# Substitutions in a nanobody against a Pseudonocardiaceae phosphatase-domain protein

The target is the tyrosine specific protein phosphatases domain-containing protein from Pseudonocardiaceae.

Target sequence: MQKPTTYPIHHNFPGHLSTMPRPSGGAALTADLTSLRARGTDILVSALTEREQQDLHLTAEATTATEAGLEFHAIPIGDFGIPNRDEITPTLTHLLDRLHGGAHVVVHCWAGIGRSSLLAASLLVMDGVAPTTAWQLITDARGVTVPETNEQRAWVDPFHVKHD

Starting nanobody, numbered sequentially rather than by an antibody scheme: QVQLVESGGGLVQPGGSLRLSCAASGIIFSRSGTGWYRQAPGKQRELVARSNIYGRIRYADSVKGRFTISRDNDKSTVYLQMNSLKPEDTAVYYCNIDSFDIFDGPNEDSWGQGTQVTVSS

Modelled complex:
């Protein structure tokens, strides 16, 4: 058993970046997060909204992740939506620093296709990957073309800046 | 076990219409997200239309205004009405159901066998 299934993205971070569908909720949540940690995950990121967490019985995800030894971040994004750039950039910068430090980061939403790919693409683009290439790397890992909308595609473009 | 059967594909002239159906079994259909994806030769599978469990609908920009996703919960069936078909719509169309199972998070997407749509130029 290797639940949850993770989709590793092929890119030369010192760490590793993957997408994933939601973990199991309720009584099954601890086993899923323990499995993630045992397989080497250091940081778990959720793109679920509060409503989705309630409906999936994931309201204990943050505390359960911490108890399993995972660092946890919530970046709620509406399904089919985009987040506020200024609001989430500090978290994305932290995640990128952790990836450069060798951390294994897993990003999930409901199905692990739309919102998780937006966050993963942002991290790749912030690391200097051209946006078109970033989307292709995530598509190759997941087996479904991402992003879901042109709005999502354009949203990551401003992260592609030169560093001095 | 989830079973999905797509139907309604075929050969059609540009500007024509087709209606695809996907009959689902083995799931709680009324509590599931539904969608249609397509795959043209040599390409990855891509979104055509998706409706989440809260009823929010999104279409790929290339089909917006021409295609309509709908569902019939009593028949456990999702539909895709395709109007004003173009040669670039030629693909195998797959239905996808995003199962709502709280206690057994998904390991794999649920896909049917697909139905071929060919728009002759």
């Amino acid at each position: 058993m290797q639940k949850p299934t993770t989709y590793p993205i092929h890119h030369n971070f010192p760490g590793h970046l993957s997408t994933m569908p939601r973990p199991s909720g309720g009584a099954a949540l601890t086993a899923d997060l323990t499995s993630l940690r045992a397989r080497g995950t250091d940081i778990l990121v959720s793109a679920l909204t509060e409503r989705e967490q309630q409906d999936l019985h994931l309201t204990a995800e943050a505390t359960t992740a911490t108890e399993a030894g995972l660092e946890f971040h919530a970046i709620p994004i509406g399904d089919f939506g985009i987040p506020n750039r200024d609001e989430i950039t500090p978290t994305l910068t932290h995640l990128l620093d952790r990836l450069h430090g060798g951390a294994h980061v897993v990003v999930h939403c409901w199905a692990g296709i739309g919102r998780s790919s937006l966050l993963a693409a942002s991290l790749l683009v912030m690391d200097g990957v051209a946006p078109t290439t970033a989307w292709q790397l995530i598509t190759d890992a997941r087996g479904v073309t991402v992003p879901e909308t042109n709005e999502q595609r354009a949203w990551v473009d401003p992260f592609h800046v030169k560093h001095d | 076990q989830v079973q999905l059967v797509e139907s309604g594909g075929g050969l059609v002239q540009p500007g024509g219409s087709l209606r695809l159906s996907c009959a689902a079994s083995g799931i709680i259909f009324s509590r599931s997200g539904t969608g249609w994806y397509r795959q043209a030769p040599g390409k990855q599978r891509e979104l055509v239309a998706r409706s989440n469990i809260y009823g929010r609908i999104r279409y790929a920009d290339s089909v917006k205004g021409r295609f309509t996703i709908s569902r019939d919960n009593d028949k456990s069936t999702v539909y895709l009405q395709m109007n004003s078909l173009k040669p670039e719509d030629t693909a195998v169309y797959y239905c996808n159901i995003d199962s709502f199972d709280i206690f057994d998070g998904p390991n794999e997407d649920s896909w049917g066998q697909g139905t071929q749509v060919t728009v002759s130029s």

Nothing here is measured: every structure and outcome is a computed prediction.

## Step 1: R58N and S99G

In the starting design, our first reference, binder R58 in CDR2 rests on target F80, and S99 in CDR3 grazes target R22. Relative to this reference, the pair seems to strongly disfavor complex formation. The variant cannot be placed reliably on the target, so no contacts explain the loss. Neither substitution is kept.

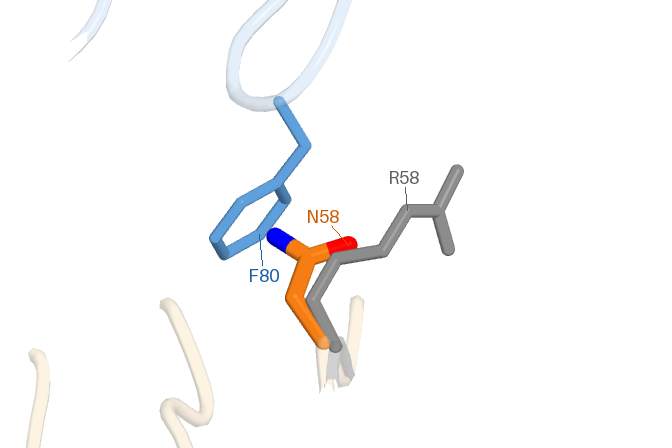
R58N overlaid on the earlier pose beside target F80, with the old side chain gray, the new one orange and target residues blue. These views use one predicted model apiece and draw its polar contacts as dashes; the text goes by what most predictions agree on, which may be fewer bonds.

## Step 2: G33L, R58N and D98N

Binder G33 in CDR1 has no lasting contact, R58 lies against target F80, and D98 in CDR3 packs against and hydrogen-bonds to target W110. Together, these substitutions likely favor complex formation, and the variant becomes the reference.

L33 now reaches target W110. N58 keeps target F80 and bonds to the backbone of target E148, while N98 bonds to target R22 and W110. Covering more of the tryptophan may help, though this step cannot apportion credit. R58N is evidently acceptable in this company.

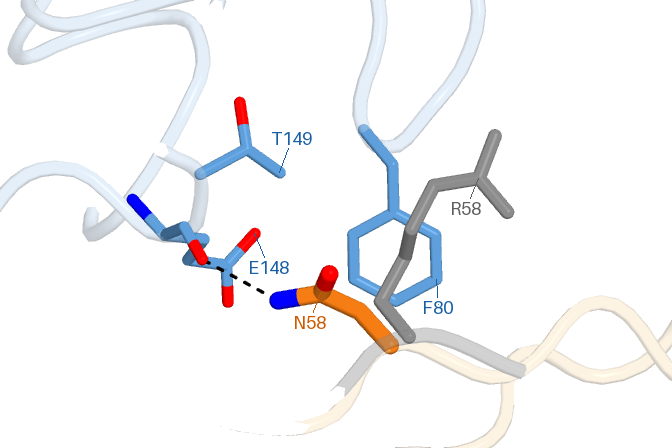
R58N with target F80, E148 and T149.

## Step 3: I57L and G105A

Binder I57 in CDR2 brushes target F80, and G105 in CDR3 brushes target S24. These substitutions yield a much looser predicted binder and are dropped.

The light contacts persist, but binder N107 loses its hydrogen bonds to target S24 and the backbone of R22 and P23. Glycine permits backbone angles that alanine resists, so a reshaped CDR3 is one possible cause.

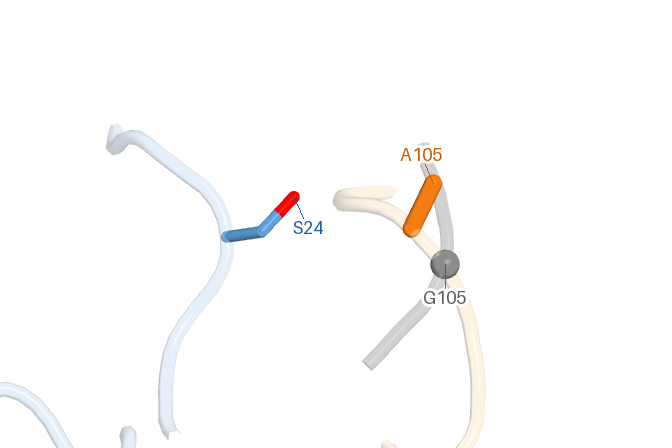
G105A beside target S24.

## Step 4: L33V and D104Y

Binder L33 sits against target W110, while D104 in CDR3 has no regular partner. What the pair produces is far weaker predicted binding, and the reference stands. No dependable pose emerges. The shorter valine might cover the tryptophan less well, but the new tyrosine could equally be responsible.

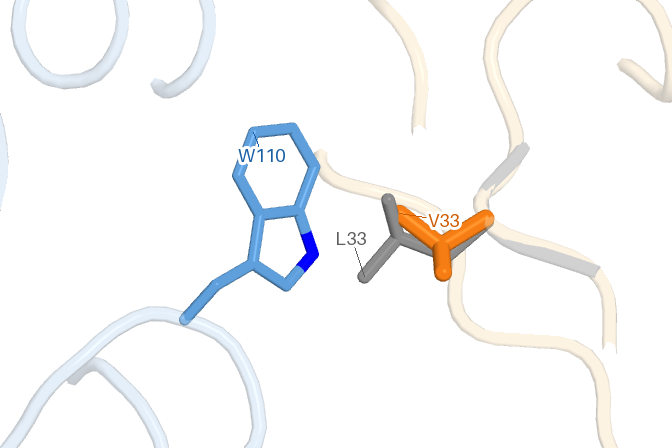
L33V overlaid on the earlier pose beside target W110.

## Step 5: L33V, Y54R and I57F

Binder L33 contacts target W110, and I57 skims target F80. Y54 in CDR2 lies along target R51 and hydrogen-bonds to target D55, both in a helix. Predicted affinity goes down, and the set is discarded.

V33 still touches target W110, while F57 has no stable contact. R54 forms a salt bridge with target D55 but brings its positive charge close to target R51, which may offset the attraction.

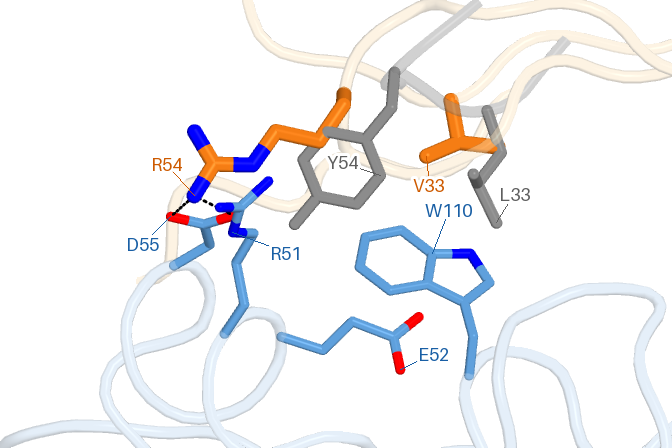
Y54R and L33V with target R51, E52, D55 and W110.

## Step 6: Y54L

Here binder Y54, the partner of target R51 and D55, changes alone. Grafting leucine onto the reference greatly loosens its modelled grip, so tyrosine stays.

The variant has no trustworthy pose, but the loss belongs to this position. Leucine is hydrophobic yet has neither a flat ring nor a hydroxyl, suggesting that this charged helix needs more than a greasy neighbor.

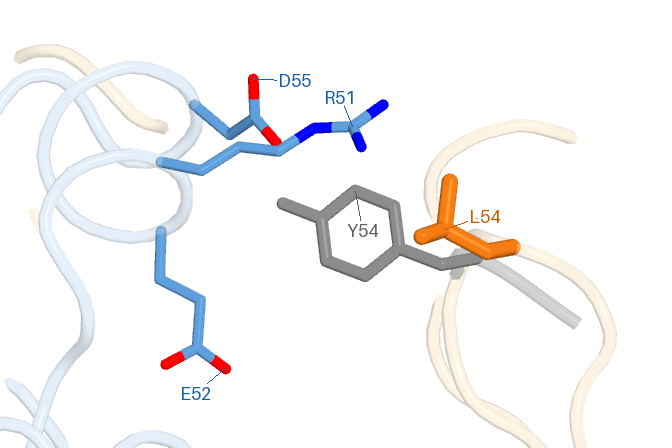
Y54L overlaid on the earlier pose with target R51, E52 and D55.

## Step 7: R31L and R56K

Binder R31 in CDR1 makes no persistent contact. R56 in CDR2 leans on target F80 and bonds to the backbone of target D79. Relative to the reference, the pair seems to favor complex formation, and both are carried forward.

L31 just reaches target W110, and K56 keeps target F80 without the backbone bond. Binder E46 and Y54 gain packing on target T145 and E52, respectively, although binder N98 loses its bond to W110. With contacts both gained and lost, the cause is unclear.

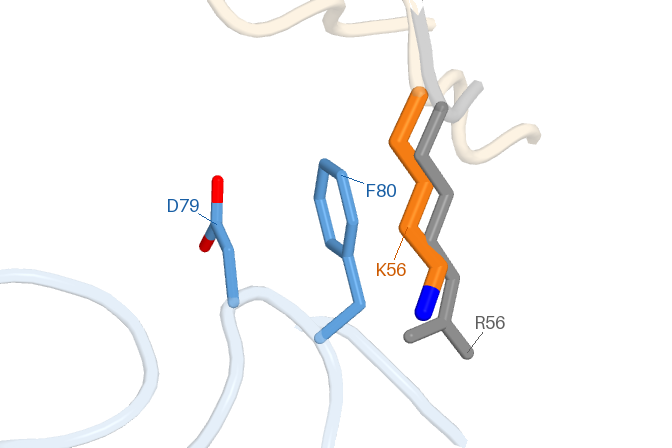
R56K with target D79 and F80.

## Step 8: I102D

Binder I102 in CDR3 rests against target H57. Aspartate here likely leaves complex formation unaffected, and the reference keeps isoleucine. D102 holds no steady contact, so the packing against the histidine appears to contribute little.

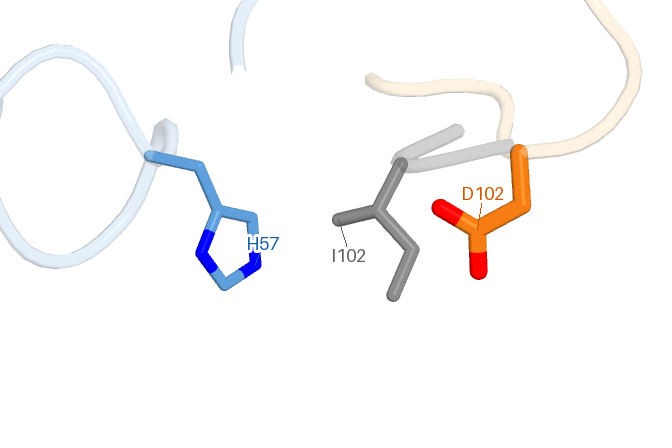
I102D beside target H57.

## Step 9: R50H and S99W

Binder R50 in CDR2 forms salt bridges with target D79 and E148 and lies on F80, while S99 makes a backbone hydrogen bond to target R22. Applied together, the substitutions yield a much looser predicted binder and are rejected.

W99 preserves the backbone bond. H50 still touches target F80 and hydrogen-bonds to E148, but the salt bridges vanish. A shorter, mostly neutral histidine probably serves these acidic loop residues poorly, though the bulk of W99 may also cost something.

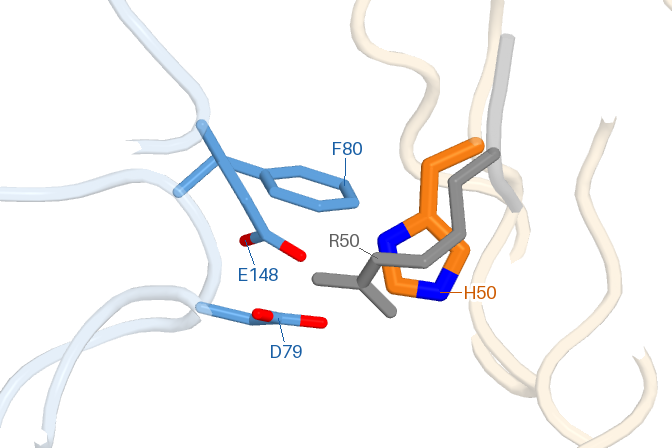
R50H with target D79, F80 and E148.

## Step 10: I53P

Binder I53 in CDR2 packs against target W110. What proline produces is tighter predicted binding, and this variant becomes the reference.

P53 retains the contact, binder Y54 now also meets target W110, and binder N98 recovers its hydrogen bond to it. The contact between binder I102 and target H57 disappears. Proline restricts the backbone and may hold CDR2 in a shape that fits around the tryptophan.

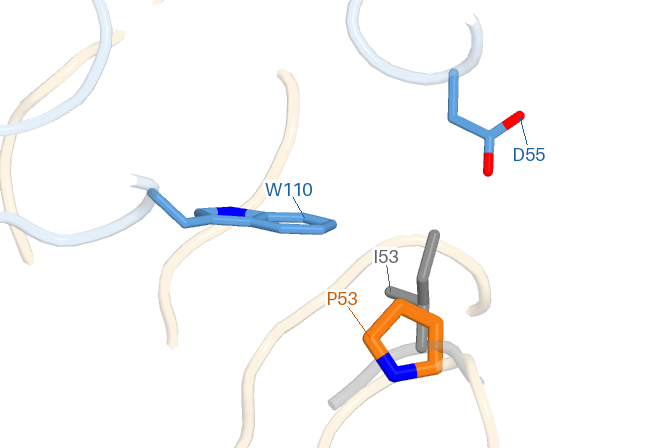
I53P with target D55 and W110.

## Step 11: L33F and N98T

Binder L33 and N98 both press on target W110; N98 also hydrogen-bonds to it and touches target A111. Predicted affinity falls sharply, leaving the reference in place.

F33 still meets the tryptophan, but T98 hardly reaches it and makes no hydrogen bond there. The shorter threonine may leave a gap, or phenylalanine may crowd the site. The paired change cannot separate these explanations.

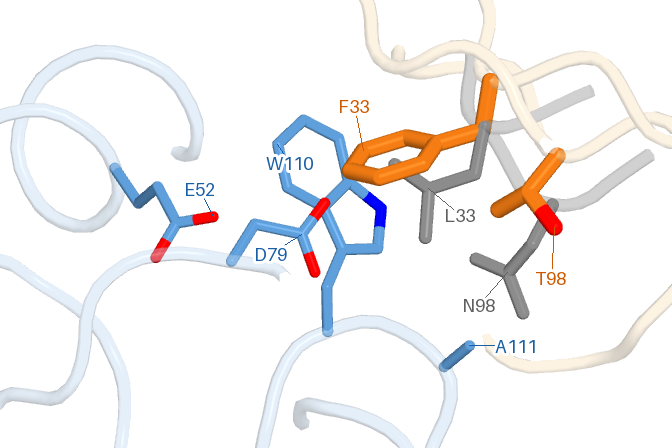
L33F and N98T with target E52, D79, W110 and A111.

## Step 12: P106N and N107Y

In CDR3, binder P106 grazes target R22 and N107 packs against it. Grafting both substitutions onto the reference leaves its computed grip about the same, and they are not adopted.

N106 bonds to target S24. Y107 makes backbone hydrogen bonds with target K3 and S24 and lies against P21 and R22. Extra contacts need not bring a net gain, perhaps because ordering a loop and stripping water from polar groups both carry a cost.

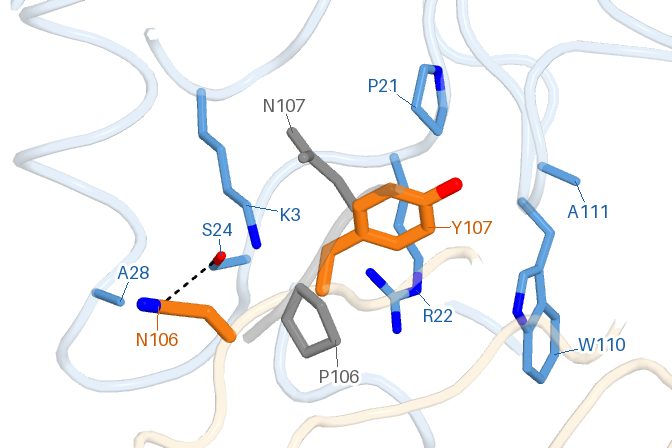
P106N and N107Y with target residues including K3, P21, R22 and S24.

## Step 13: N52H and Y54Q

Binder N52 in CDR2 hydrogen-bonds to target D79. Y54 now spans target R51, E52, D55 and W110, with its hydrogen bond to D55. Relative to the reference, the pair seems to disfavor complex formation heavily and is dropped.

H52 bonds to target E52 instead, packing against it, D79 and W110. Q54 keeps target R51 and the D55 bond but loses the other packing. This suggests that the hydrogen bond cannot stand in for the ring, although H52 may share the blame.

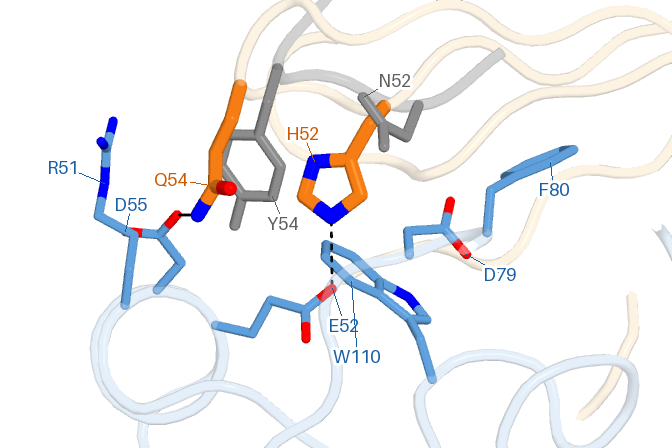
N52H and Y54Q with target R51, E52, D55, D79, F80 and W110.

## Step 14: Y54D and I57M

Binder Y54 links the target helix to W110, whereas I57 only skims target F80. These substitutions likely disfavor complex formation by a wide margin, and neither is kept.

Neither new side chain holds a contact. Aspartate is short and would bring negative charge toward target E52 and D55, so lost packing and repulsion are both plausible causes.

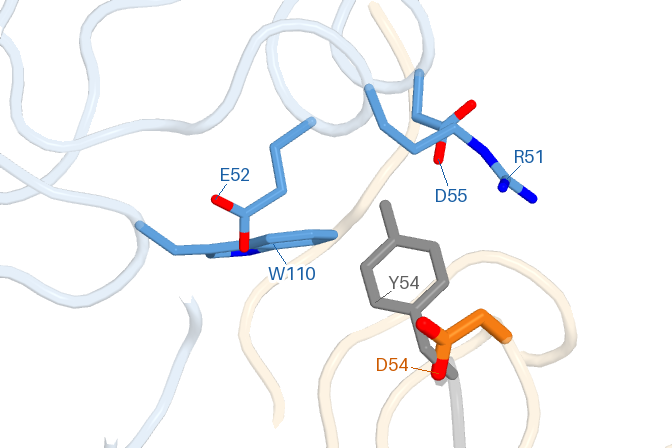
Y54D with target R51, E52, D55 and W110.

## Step 15: L33G

This substitution returns binder L33, which lies on target W110, to the starting glycine. It yields a looser predicted binder, so leucine stays.

G33 makes no lasting contact, and binder N98 loses its hydrogen bond to target W110 and its packing on A111. The reversion isolates one part of step 2: leucine itself helps, probably by covering the tryptophan and supporting the contacts of N98.

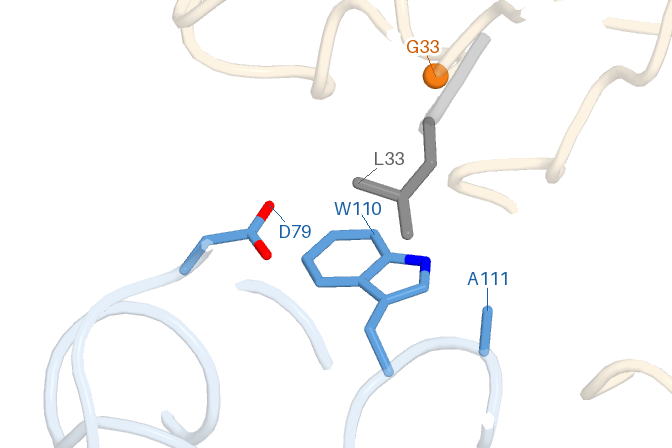
L33G with target D79, W110 and A111.

## Step 16: L31D and P53R

Binder L31 lightly touches target W110, and P53 packs against it. What the pair produces is far weaker expected binding, and the reference is retained.

D31 has no stable partner. R53 reaches target D55 and W110, but binder Y54 comes off the tryptophan. Losing the proline's restraint could explain this, and an aspartate near the target's acidic D55 may add a penalty.

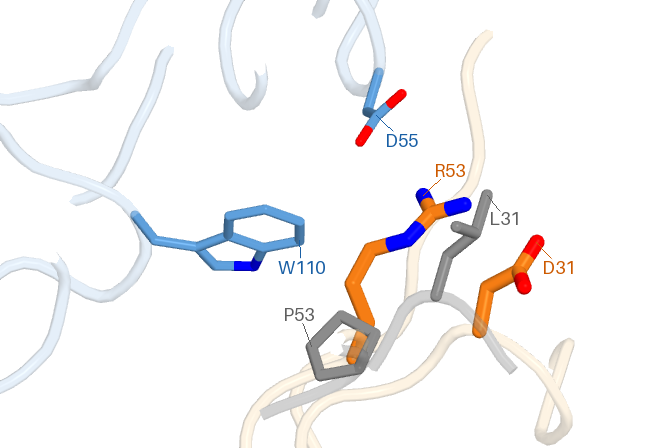
L31D and P53R with target D55 and W110.

## Step 17: S99G and F100L

In CDR3, binder S99 makes a backbone hydrogen bond to target R22, which F100 only brushes. Predicted affinity rises, and both substitutions enter the reference.

G99 keeps the bond, which needs no side chain, and L100 settles against target L56. Glycine may let the loop bring these leucines together, though neither substitution is tested alone. S99G also appears in the unfavorable step 1, so a pair's outcome is no verdict on each member.

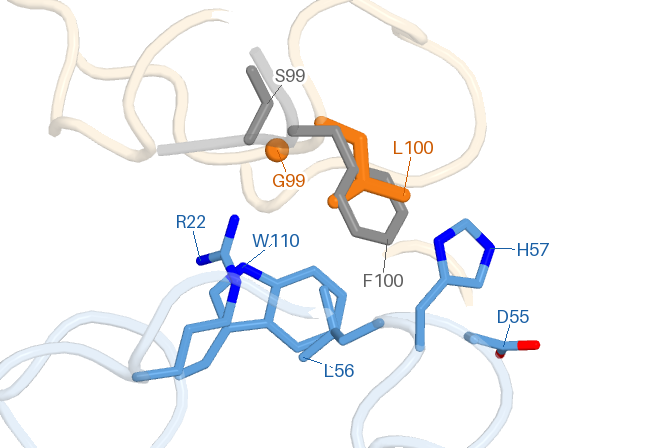
S99G and F100L with target R22, D55, L56, H57 and W110.

## Step 18: L31F and R50S

Binder L31 now rests on target D55, while R50 pairs with target D79 and E148 and contacts F80. Grafting these substitutions onto the reference greatly loosens its predicted grip, and they are discarded.

The modelled placement is too uncertain to read contacts from. Serine cannot form salt bridges, which fits step 9, but the larger F31 may also interfere.

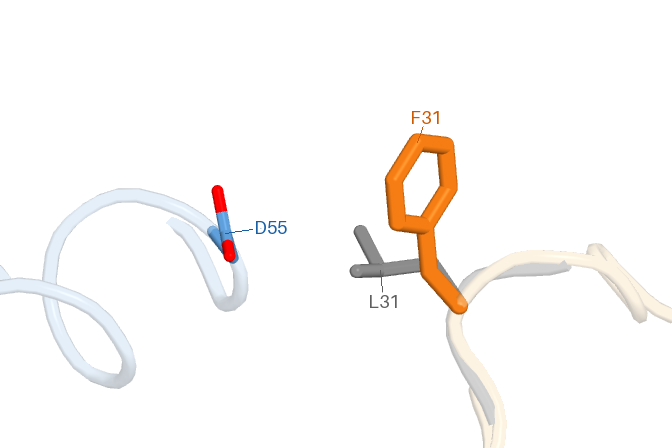
L31F overlaid on the earlier pose beside target D55.

## The resulting design

The best design is the reference from step 17, carrying R31L, G33L, I53P, R56K, R58N, D98N, S99G and F100L. It is predicted to bind far better than the starting nanobody, and its interface is modelled with confidence.

Final sequence: QVQLVESGGGLVQPGGSLRLSCAASGIIFSLSLTGWYRQAPGKQRELVARSNPYGKINYADSVKGRFTISRDNDKSTVYLQMNSLKPEDTAVYYCNINGLDIFDGPNEDSWGQGTQVTVSS

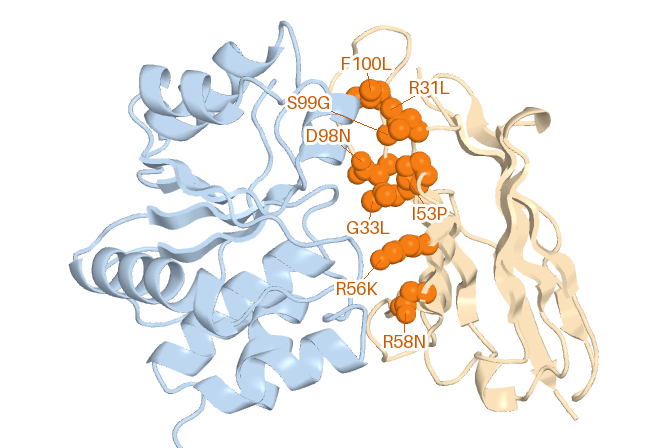
The whole final complex, with the target pale blue, the binder pale orange and side chains that differ from the start as orange spheres.

## What this target wants from a binder

The predictions favor a close fit around target W110: leucine at binder position 33, proline at 53 and a hydrogen-bonding asparagine at 98. Single substitutions support the first two. Against the target helix bearing R51, E52 and D55, they favor tyrosine at binder position 54, which offers both broad packing and a hydrogen bond. Every variant with leucine, arginine, glutamine or aspartate there fares worse, though only leucine is tested alone.

At target D79 and E148, the predictions favor the long, positive side chain of binder R50, with N52 and N58 supplying hydrogen bonds and K56 and N58 lying on target F80. Leucines at binder positions 31 and 100 suit the helix at target D55 and L56, alongside glycine at 99. These preferences rest on combined substitutions. Binder framework residues Y37, Q44 to L47, D61 and W111, together with D109 in CDR3, contact the target between Q136 and N150, but are never varied.

The predictions argue against removing the ring at binder position 54 or the side chain at 33. Less directly, they argue against losing the charge at 50, shortening 98, or replacing I57 or G105. The changes tried at 102, 106 and 107 make little predicted difference, even where they add contacts.